# Changing a minibinder against ribosomal protein L7Ae

The target is ribosomal protein L7Ae from Eubacteriaceae.

Target sequence: MDNEKFYSFLGLCQRAGQVVSGEVAVNLQIQKRKIHLIILAKDASDNTKKKYTYQSQKNKIPILIFGNKELLGRAIGKEYRALIGIKDKNMAINLINIQRINNIGGETRV

Starting binder: DIEDDIEDLIEVLEDFDLEELRVVRRAANALLAGNEEEFEKIKKESKSKAIDIIADFLYRLYKNNIKLLERLARHLTRLIRKKEKKSQ

Here is the predicted structure of the unmutated complex.
């Protein structure tokens, strides 16, 4: 499965200064209403998953459960990161669209 | 993990306003002085969800690695001075 496009674009978001990572920093930016997408590693703890699923619902912020701590961290030039927030609305939409394409079974209609 | 949280928090603090940063530094310095009573007073008086989140993290540093709290406090001082110069 080719997830390279998602991680490549996430790296672009980071270079543009539009990425926040880590629980403390992401939670702060959610409270300041600066987050338009939450990305949560599949190997995040159950407590983290429950917390940010609730935050997503409460604040009406979309959430993607995607990748793992190592790959998410690497994509943004950091160590392991379970939790990422996207500050730019258009970049958030693009990441959602990339993930939606990856999740659709890859068959083309003839 | 706690060091990753400091790295990530420092990046966000660049966007805090001067009043918020001063409250956070006061809270950090209260803990560094061992004055938990003053720390709790600052937290309650702030009436800020953002300050509550940071204060809980400061308390975690205080209990688990006071050298990291000292490092964060020094960074807060540098950041406050930087913003004070820009306001002039």
């Amino acid at each position: 499965m080719d997830n390279e496009k998602f991680y490549s674009f996430l790296g672009l978001c980071q270079r543009a200064g539009q990425v926040v990572s880590g629980e403390v920093a992401v939670n702060l930016q959610i409270q300041k209403r600066k987050i338009h997408l939450i990305i949560l590693a599949k190997d995040a703890s159950d407590n983290t998953k429950k917390k940010y699923t609730y935050q997503s619902q409460k604040n009406k912020i979309p959430i993607l459960i995607f990748g793992n701590k190592e790959l998410l961290g690497r994509a943004i030039g950091k160590e392991y990161r379970a939790l990422i927030g996207i500050k730019d609305k258009n970049m958030a939409i693009n990441l959602i669209n990339i993930q939606r394409i990856n999740n659709i079974g890859g068959e083309t209609r003839v | 993990d706690i060091e990753d949280d400091i790295e990530d928090l420092i990046e966000v603090l660049e966007d805090f306003d001067l009043e918020e940063l001063r409250v956070v530094r006061r809270a950090a310095n209260a803990l560094l002085a061992g004055n938990e009573e003053e720390f709790e007073k600052i937290k309650k008086e702030s009436k800020s969800k953002a300050i509550d989140i940071i204060a809980d993290f400061l308390y975690r540093l205080y209990k688990n690695n006071i050298k990291l709290l000292e490092r964060l406090a020094r960074h807060l001082t540098r950041l406050i001075r930087k913003k004070e110069k820009k306001s002039q």

Every structure and outcome here is a computed prediction, and none has been confirmed by experiment.

## D4S + E20A

The D4S + E20A mutant is predicted to bind about as well as the starting design, which remains the best so far. Binder D4 lies against target R81 and forms a salt bridge with it, whereas serine only grazes it. Alanine at 20 gives up a salt bridge to target K32. Neither charge pair seems essential, though a new hydrogen bond from binder D5 to the backbone of target E23 may offset some loss.

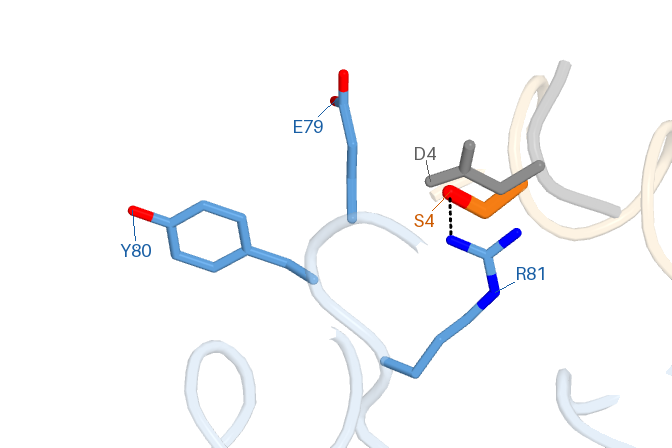
Binder change D4S near target E79, Y80 and R81, with the old side chain gray, the new one orange and target residues blue. In every panel, a dashed line is a polar contact in that particular model; a bond that most other predictions lack is treated as absent in the text.

## D15E + E20K + I53W

Swap in D15E + E20K + I53W and predicted binding becomes far weaker. The mutant cannot be placed reliably on the target, so only the old contacts offer clues. Binder I53 rests against target N27, L28 and Q31, where tryptophan may be too bulky. Lysine at 20 could repel target K32, while binder D15 has little contact to lose.

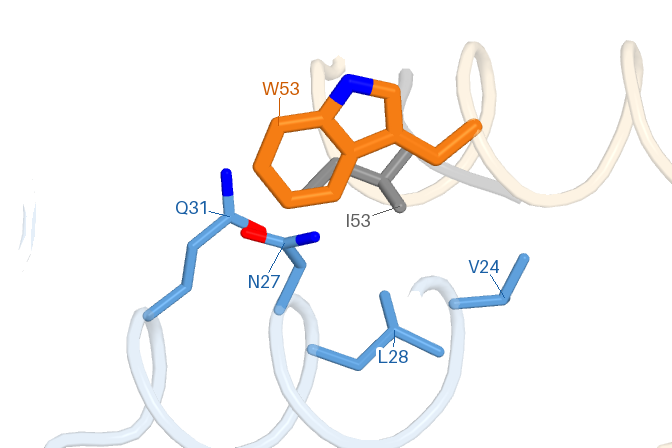
Binder change I53W with target V24, N27, L28 and Q31.

## D8Q + E20L + I54L

With D8Q + E20L + I54L, predicted binding falls steeply. D8, in the binder's first helix, hydrogen-bonds to target S21 and the G22 backbone and forms salt bridges with target K78 and R81. Neutral glutamine keeps only a hydrogen bond to the S21 backbone, and nearby binder E7 also loses its bridge to target R81. Binder L20 loses target K32, while L54 still meets target L28. The broken network around position 8 is a plausible cause, though the changes are not separated.

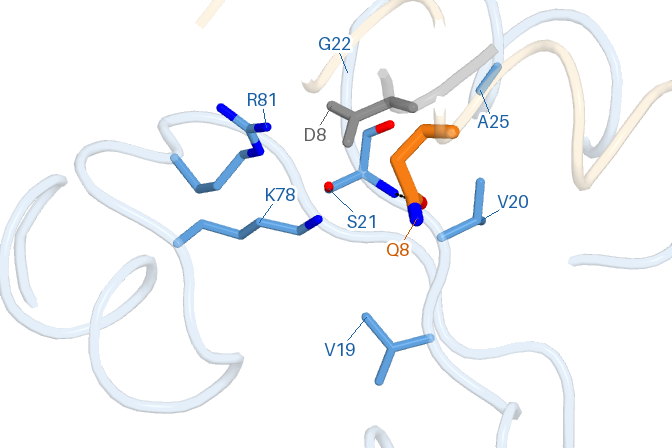
Binder change D8Q with target V19, V20, S21, G22, A25, K78 and R81.

## E7L + E20W + A50Q

The E7L + E20W + A50Q mutant is expected to bind about equally to the best design so far, and is not kept. The salt bridges from binder E7 to target R81 and from binder E20 to target K32 disappear. In exchange, binder Q50 reaches target Q31, and binder D15 gains hydrogen bonds to target Q29 and K32. Those bridges appear dispensable, at least when other contacts form.

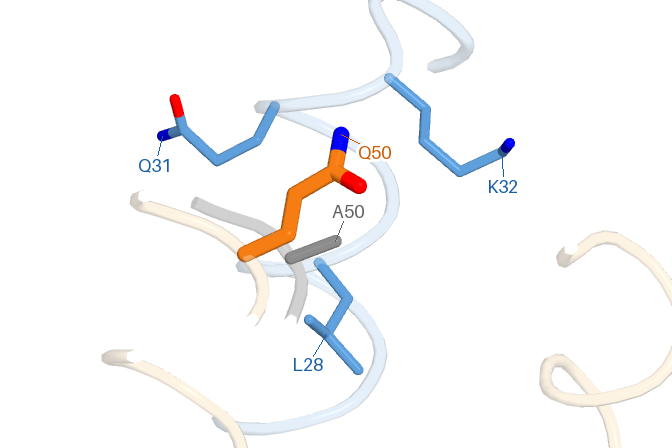
Binder change A50Q with target L28, Q31 and K32.

## D5E + K41R

Swap in D5E + K41R and the design ends up a stronger predicted binder, becoming the best so far. Binder D5 leans on target V24. The longer glutamate lies against target G22 and hydrogen-bonds to the backbone of E23 and V24, and binder V12 gains contact with target L28. Backbone NH groups at the start of a helix are good partners for a carboxylate, which may explain the gain. Binder position 41 stays off the target with either residue, although its contribution is not tested separately.

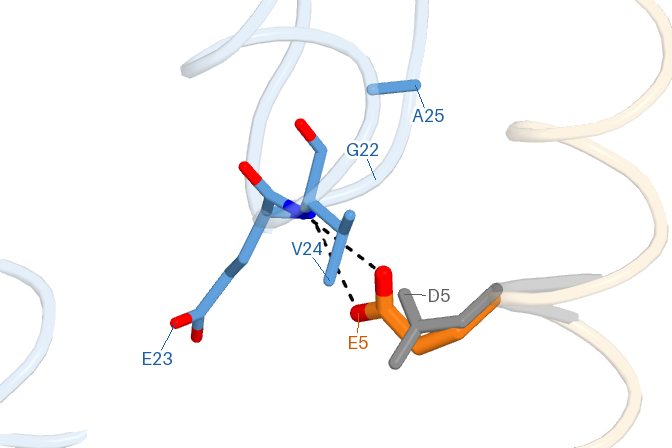
Binder change D5E with target G22, E23, V24 and A25.

## L9M + E20L

For L9M + E20L, the computed direction is sharply downward from the new best design. Methionine at 9 presses against target V24 and L28, which leucine only brushes, and binder L20 loses the bridge to target K32. Meanwhile binder E5 loses its contact with target G22 and its hydrogen bond to V24. Since earlier mutants tolerate losing the K32 bridge, one reading is that the longer side chain at 9 nudges the first helix out of place.

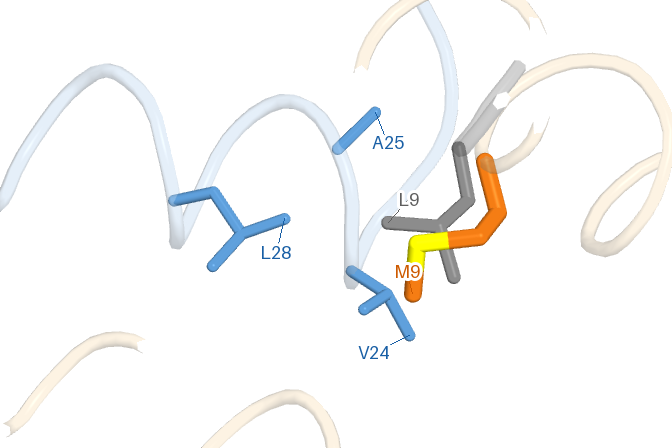
Binder change L9M with target V24, A25 and L28.

## D4S + E19D + R41K

The D4S + E19D + R41K mutant is predicted to bind much like the best design so far, which stays unchanged. Serine at 4 again gives up the salt bridge to target R81, and binder positions 19 and 41 do not engage the target. Restoring lysine at 41 has no evident cost in this company, hinting that E5 matters more to the earlier gain.

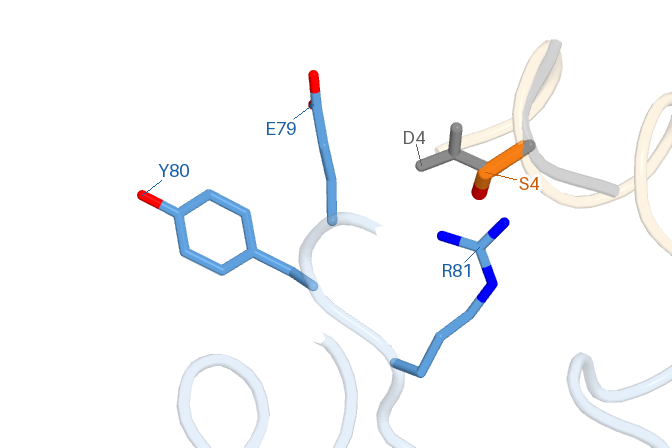
Binder change D4S with target E79, Y80 and R81.

## I54Y + F57L

Swap in I54Y + F57L and predicted binding is far weaker, with no dependable model of the complex. In the binder's fourth helix, I54 covers target L28 and F57 covers target V24. Tyrosine brings bulk and a hydroxyl to one nonpolar contact, while leucine removes the aromatic ring from the other. Either could spoil the fit.

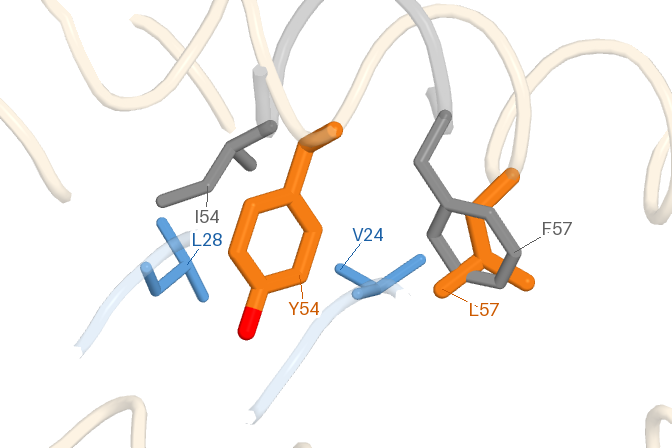
Binder changes I54Y and F57L with target V24 and L28.

## I6L + D8E + E11D

I6L + D8E + E11D sends predicted binding steeply downward, although every charge is preserved. Binder E8 still reaches target S21, K78 and R81, but lacks aspartate's hydrogen bond to the G22 backbone. The shorter binder D11 no longer reaches target K78, and position 6 stays off the target. Binder E5 also loses its hold on target G22 and E23. Side-chain length appears to matter here as well as charge.

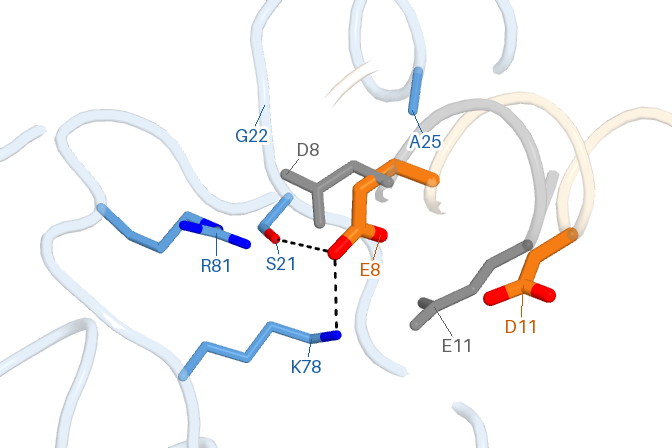
Binder changes D8E and E11D with target S21, G22, A25, K78 and R81.

## E7F + D8A + E11H

The E7F + D8A + E11H mutant is expected to bind far worse than the best design so far. Binder F7 and H11 leave the target, and A8 merely skims target S21 and A25. The salt bridges these positions make to target K78 and R81 vanish, along with the hydrogen bonds of D8. This basic patch probably needs acidic partners, even if an individual outer bridge can be spared.

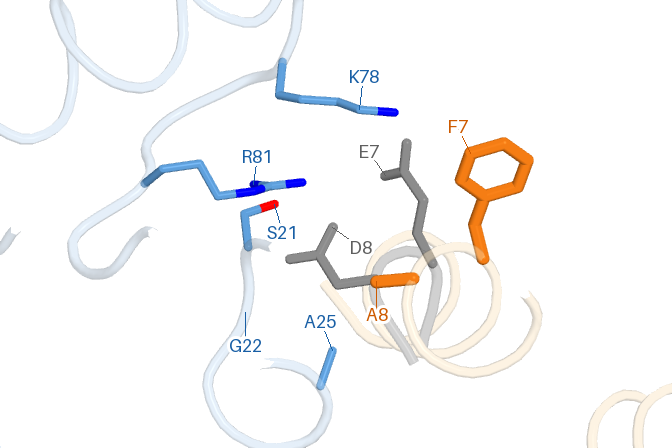
Binder changes D8A and E7F with target S21, G22, A25, K78 and R81.

## E14A + D17P + A50S

Swap in E14A + D17P + A50S and predicted binding improves, making this the best design so far. Binder positions 14 and 17 do not engage the target, and serine at 50, like alanine, only brushes target L28 and K32. Binder E5 gains contact with target E23, while binder V12 loses target L28. These contacts do not explain the gain. Proline might stiffen the loop after the binder's first helix, but no single change can be credited.

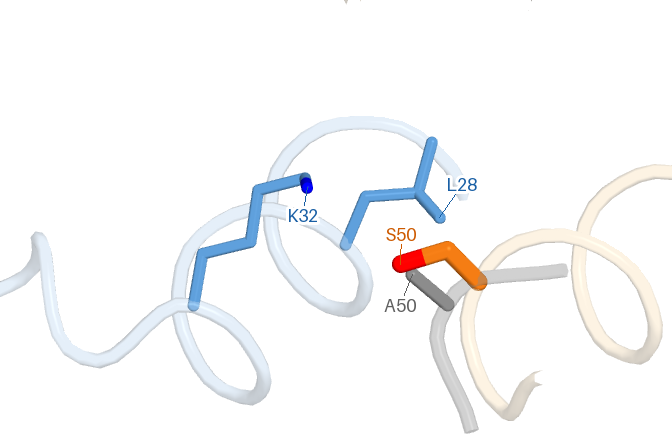
Binder change A50S with target L28 and K32.

## E7K + V12D + E20V

With E7K + V12D + E20V, computed binding drops far below the new best design, and the binder finds no trustworthy placement. Binder V12 sits against target A25 and Q29, where aspartate would probably bury a charge. Lysine at 7 could repel target R81, and valine at 20 cannot form a salt bridge with target K32.

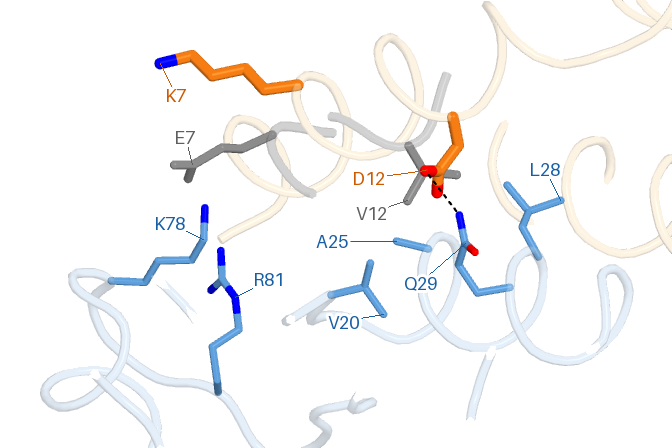
Binder changes V12D and E7K with target V20, A25, L28, Q29, K78 and R81.

## L9F + F16L + S50N

The L9F + F16L + S50N mutant is predicted to bind far worse. Binder F9 adds target L28 to leucine's contact with V24, and binder N50 also meets L28. However, leucine at 16 loses the phenylalanine's contact with target L28 and scarcely reaches K32, and binder E20 loses its salt bridge. As with L9M, more contact from position 9 accompanies a poorer outcome, though losing the ring at 16 could matter as much.

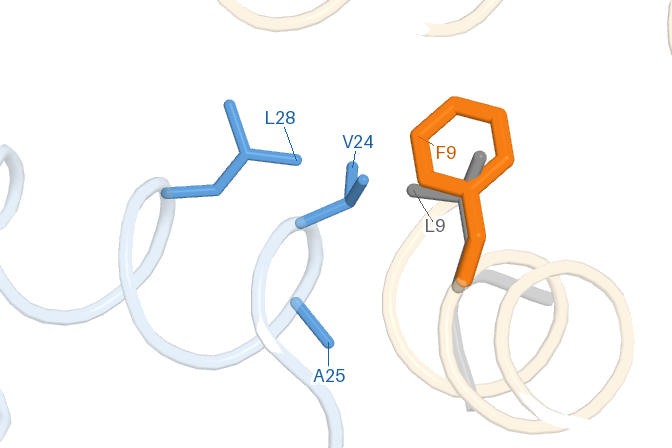
Binder change L9F with target V24, A25 and L28.

## R26K + R81K

Swap in R26K + R81K and the mutant is expected to bind just like the best design so far, which is retained. This R81 is the binder's own, in its fifth helix. Both positions lie away from the target and keep their positive charge, so little effect is unsurprising.

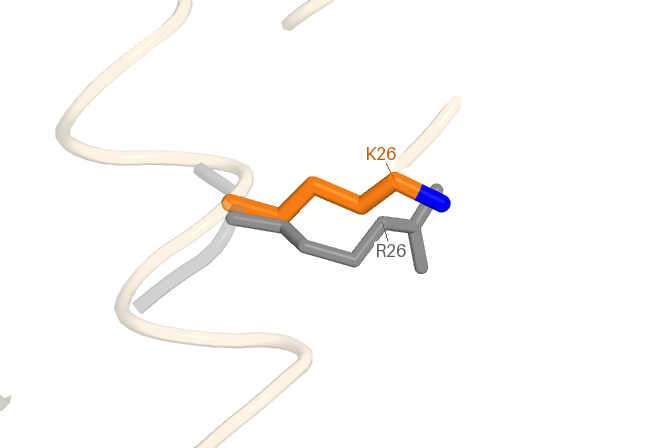
Binder change R26K, with no target residue close enough to draw.

## D1S + V23T + R81A

For D1S + V23T + R81A, predicted binding moves neither up nor down, and the changes are not kept. None of these binder positions holds on to the target before or after. Removing charges and adding a hydroxyl seem to matter little at these sites.

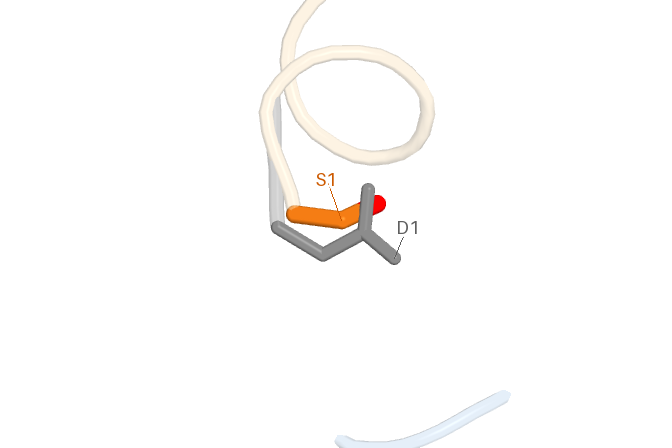
Binder change D1S, with no target residue close enough to draw.

## E5D + E7Q

The E5D + E7Q mutant is predicted to bind worse than the best design so far. Aspartate at 5 keeps the hydrogen bond to the target's E23 backbone but loses the one to V24, and neither it nor binder D8 now rests against target G22. Binder Q7 gives up the salt bridge to target R81. Since an earlier mutant tolerates losing that bridge, the result fits a preference for glutamate's reach at 5, without proving it.

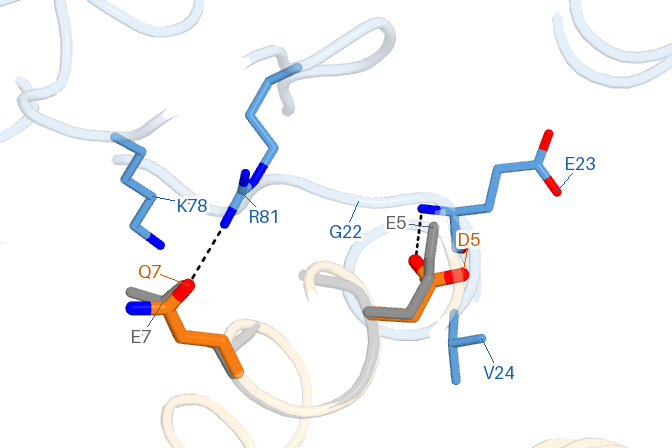
Binder changes E5D and E7Q with target G22, E23, V24, K78 and R81.

## E5Y + S50Q

Swap in E5Y + S50Q and the design ends up a far weaker predicted binder. Tyrosine at 5 still touches target G22 but makes none of the backbone hydrogen bonds to E23 and V24. Binder Q50 presses on target L28 and K32, and binder E20 loses its bridge to K32. Glutamine at 50 is tolerated in an earlier mutant, so the missing carboxylate at 5 is the likelier cause.

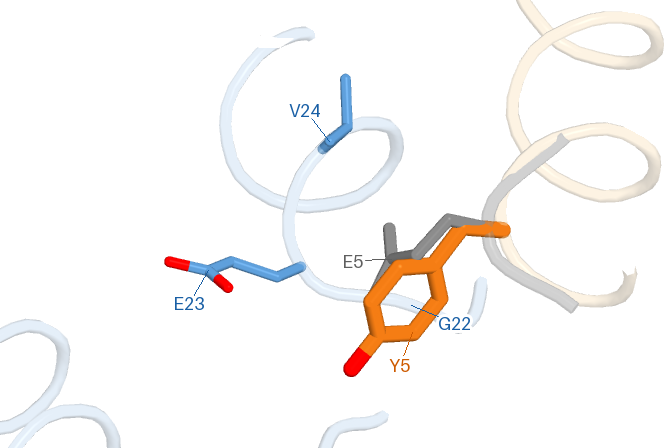
Binder change E5Y with target G22, E23 and V24.

## E5I + E20D + I53Y

E5I + E20D + I53Y also takes predicted binding sharply downward. Isoleucine at 5 touches target V24 but has no side-chain group for hydrogen bonding, and the shorter binder D20 falls short of target K32. Binder Y53 keeps the contacts with target N27, L28 and Q31 and adds V24. The wider nonpolar contact evidently does not make up for what is lost, and the ring may itself crowd the site.

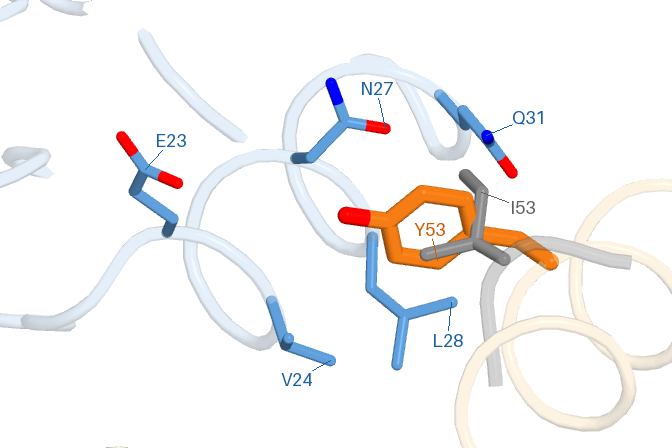
Binder change I53Y with target E23, V24, N27, L28 and Q31.

## F16M + I54F

The F16M + I54F mutant is expected to bind worse than the best design so far. Methionine at 16 lets go of target L28 and K32, and phenylalanine at 54, although larger than isoleucine, makes only glancing contact with L28. Both changes uncover the same target leucine, which suggests that shape matters as well as hydrophobicity.

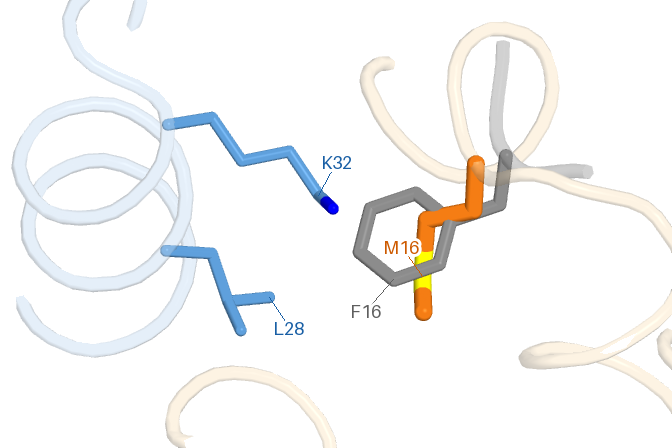
Binder change F16M with target L28 and K32.

## The best design overall

The best design carries D5E + K41R and E14A + D17P + A50S. It is predicted to bind better than the starting design, with a confidently modelled interface.

Final binder: DIEDEIEDLIEVLADFPLEELRVVRRAANALLAGNEEEFERIKKESKSKSIDIIADFLYRLYKNNIKLLERLARHLTRLIRKKEKKSQ

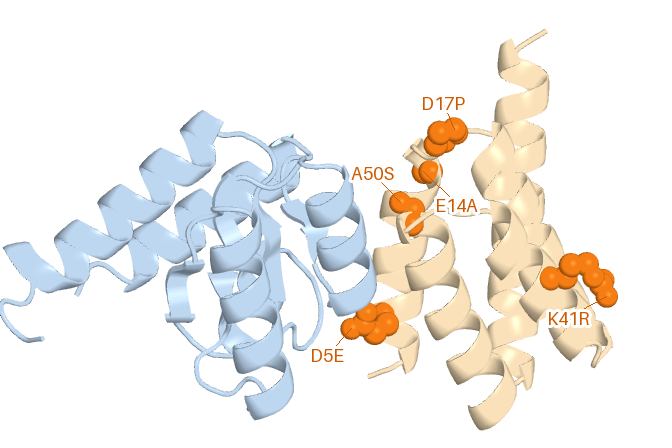
The final complex, with the target pale blue, the binder pale orange and side chains that differ from the start shown as orange spheres.

## What this target wants from a binder

The predictions favor acidic side chains of the right length on the binder's first helix. Glutamate at 5 reaches the backbone of target E23 and V24. Aspartate at 8 ties together target S21, G22, K78 and R81, and every mutant replacing it fares far worse. Binder E11 supports this network through target K78, though it is only ever changed alongside D8. The outer salt bridges from binder D4, E7 and E20 appear more negotiable.

They also favor a closely fitted nonpolar surface along the target helix that runs from V24 to K32. Binder L9 and F57 cover target V24, V12 meets A25 and Q29, and F16, I53 and I54 surround L28. Small serine suits binder position 50 in the best design, alongside A14 and P17, whose individual roles are unresolved.

Because the changes come in groups, the cautions are inferences. The predictions argue against losing the carboxylate at binder positions 5 or 8, enlarging 9, 53 or 54, removing the rings at 16 or 57, putting a charge at 12, and placing lysine opposite target K32 or R81. Extra contact is a poor bargain when it comes with the loss of the hydrogen bonds around target G22 to V24.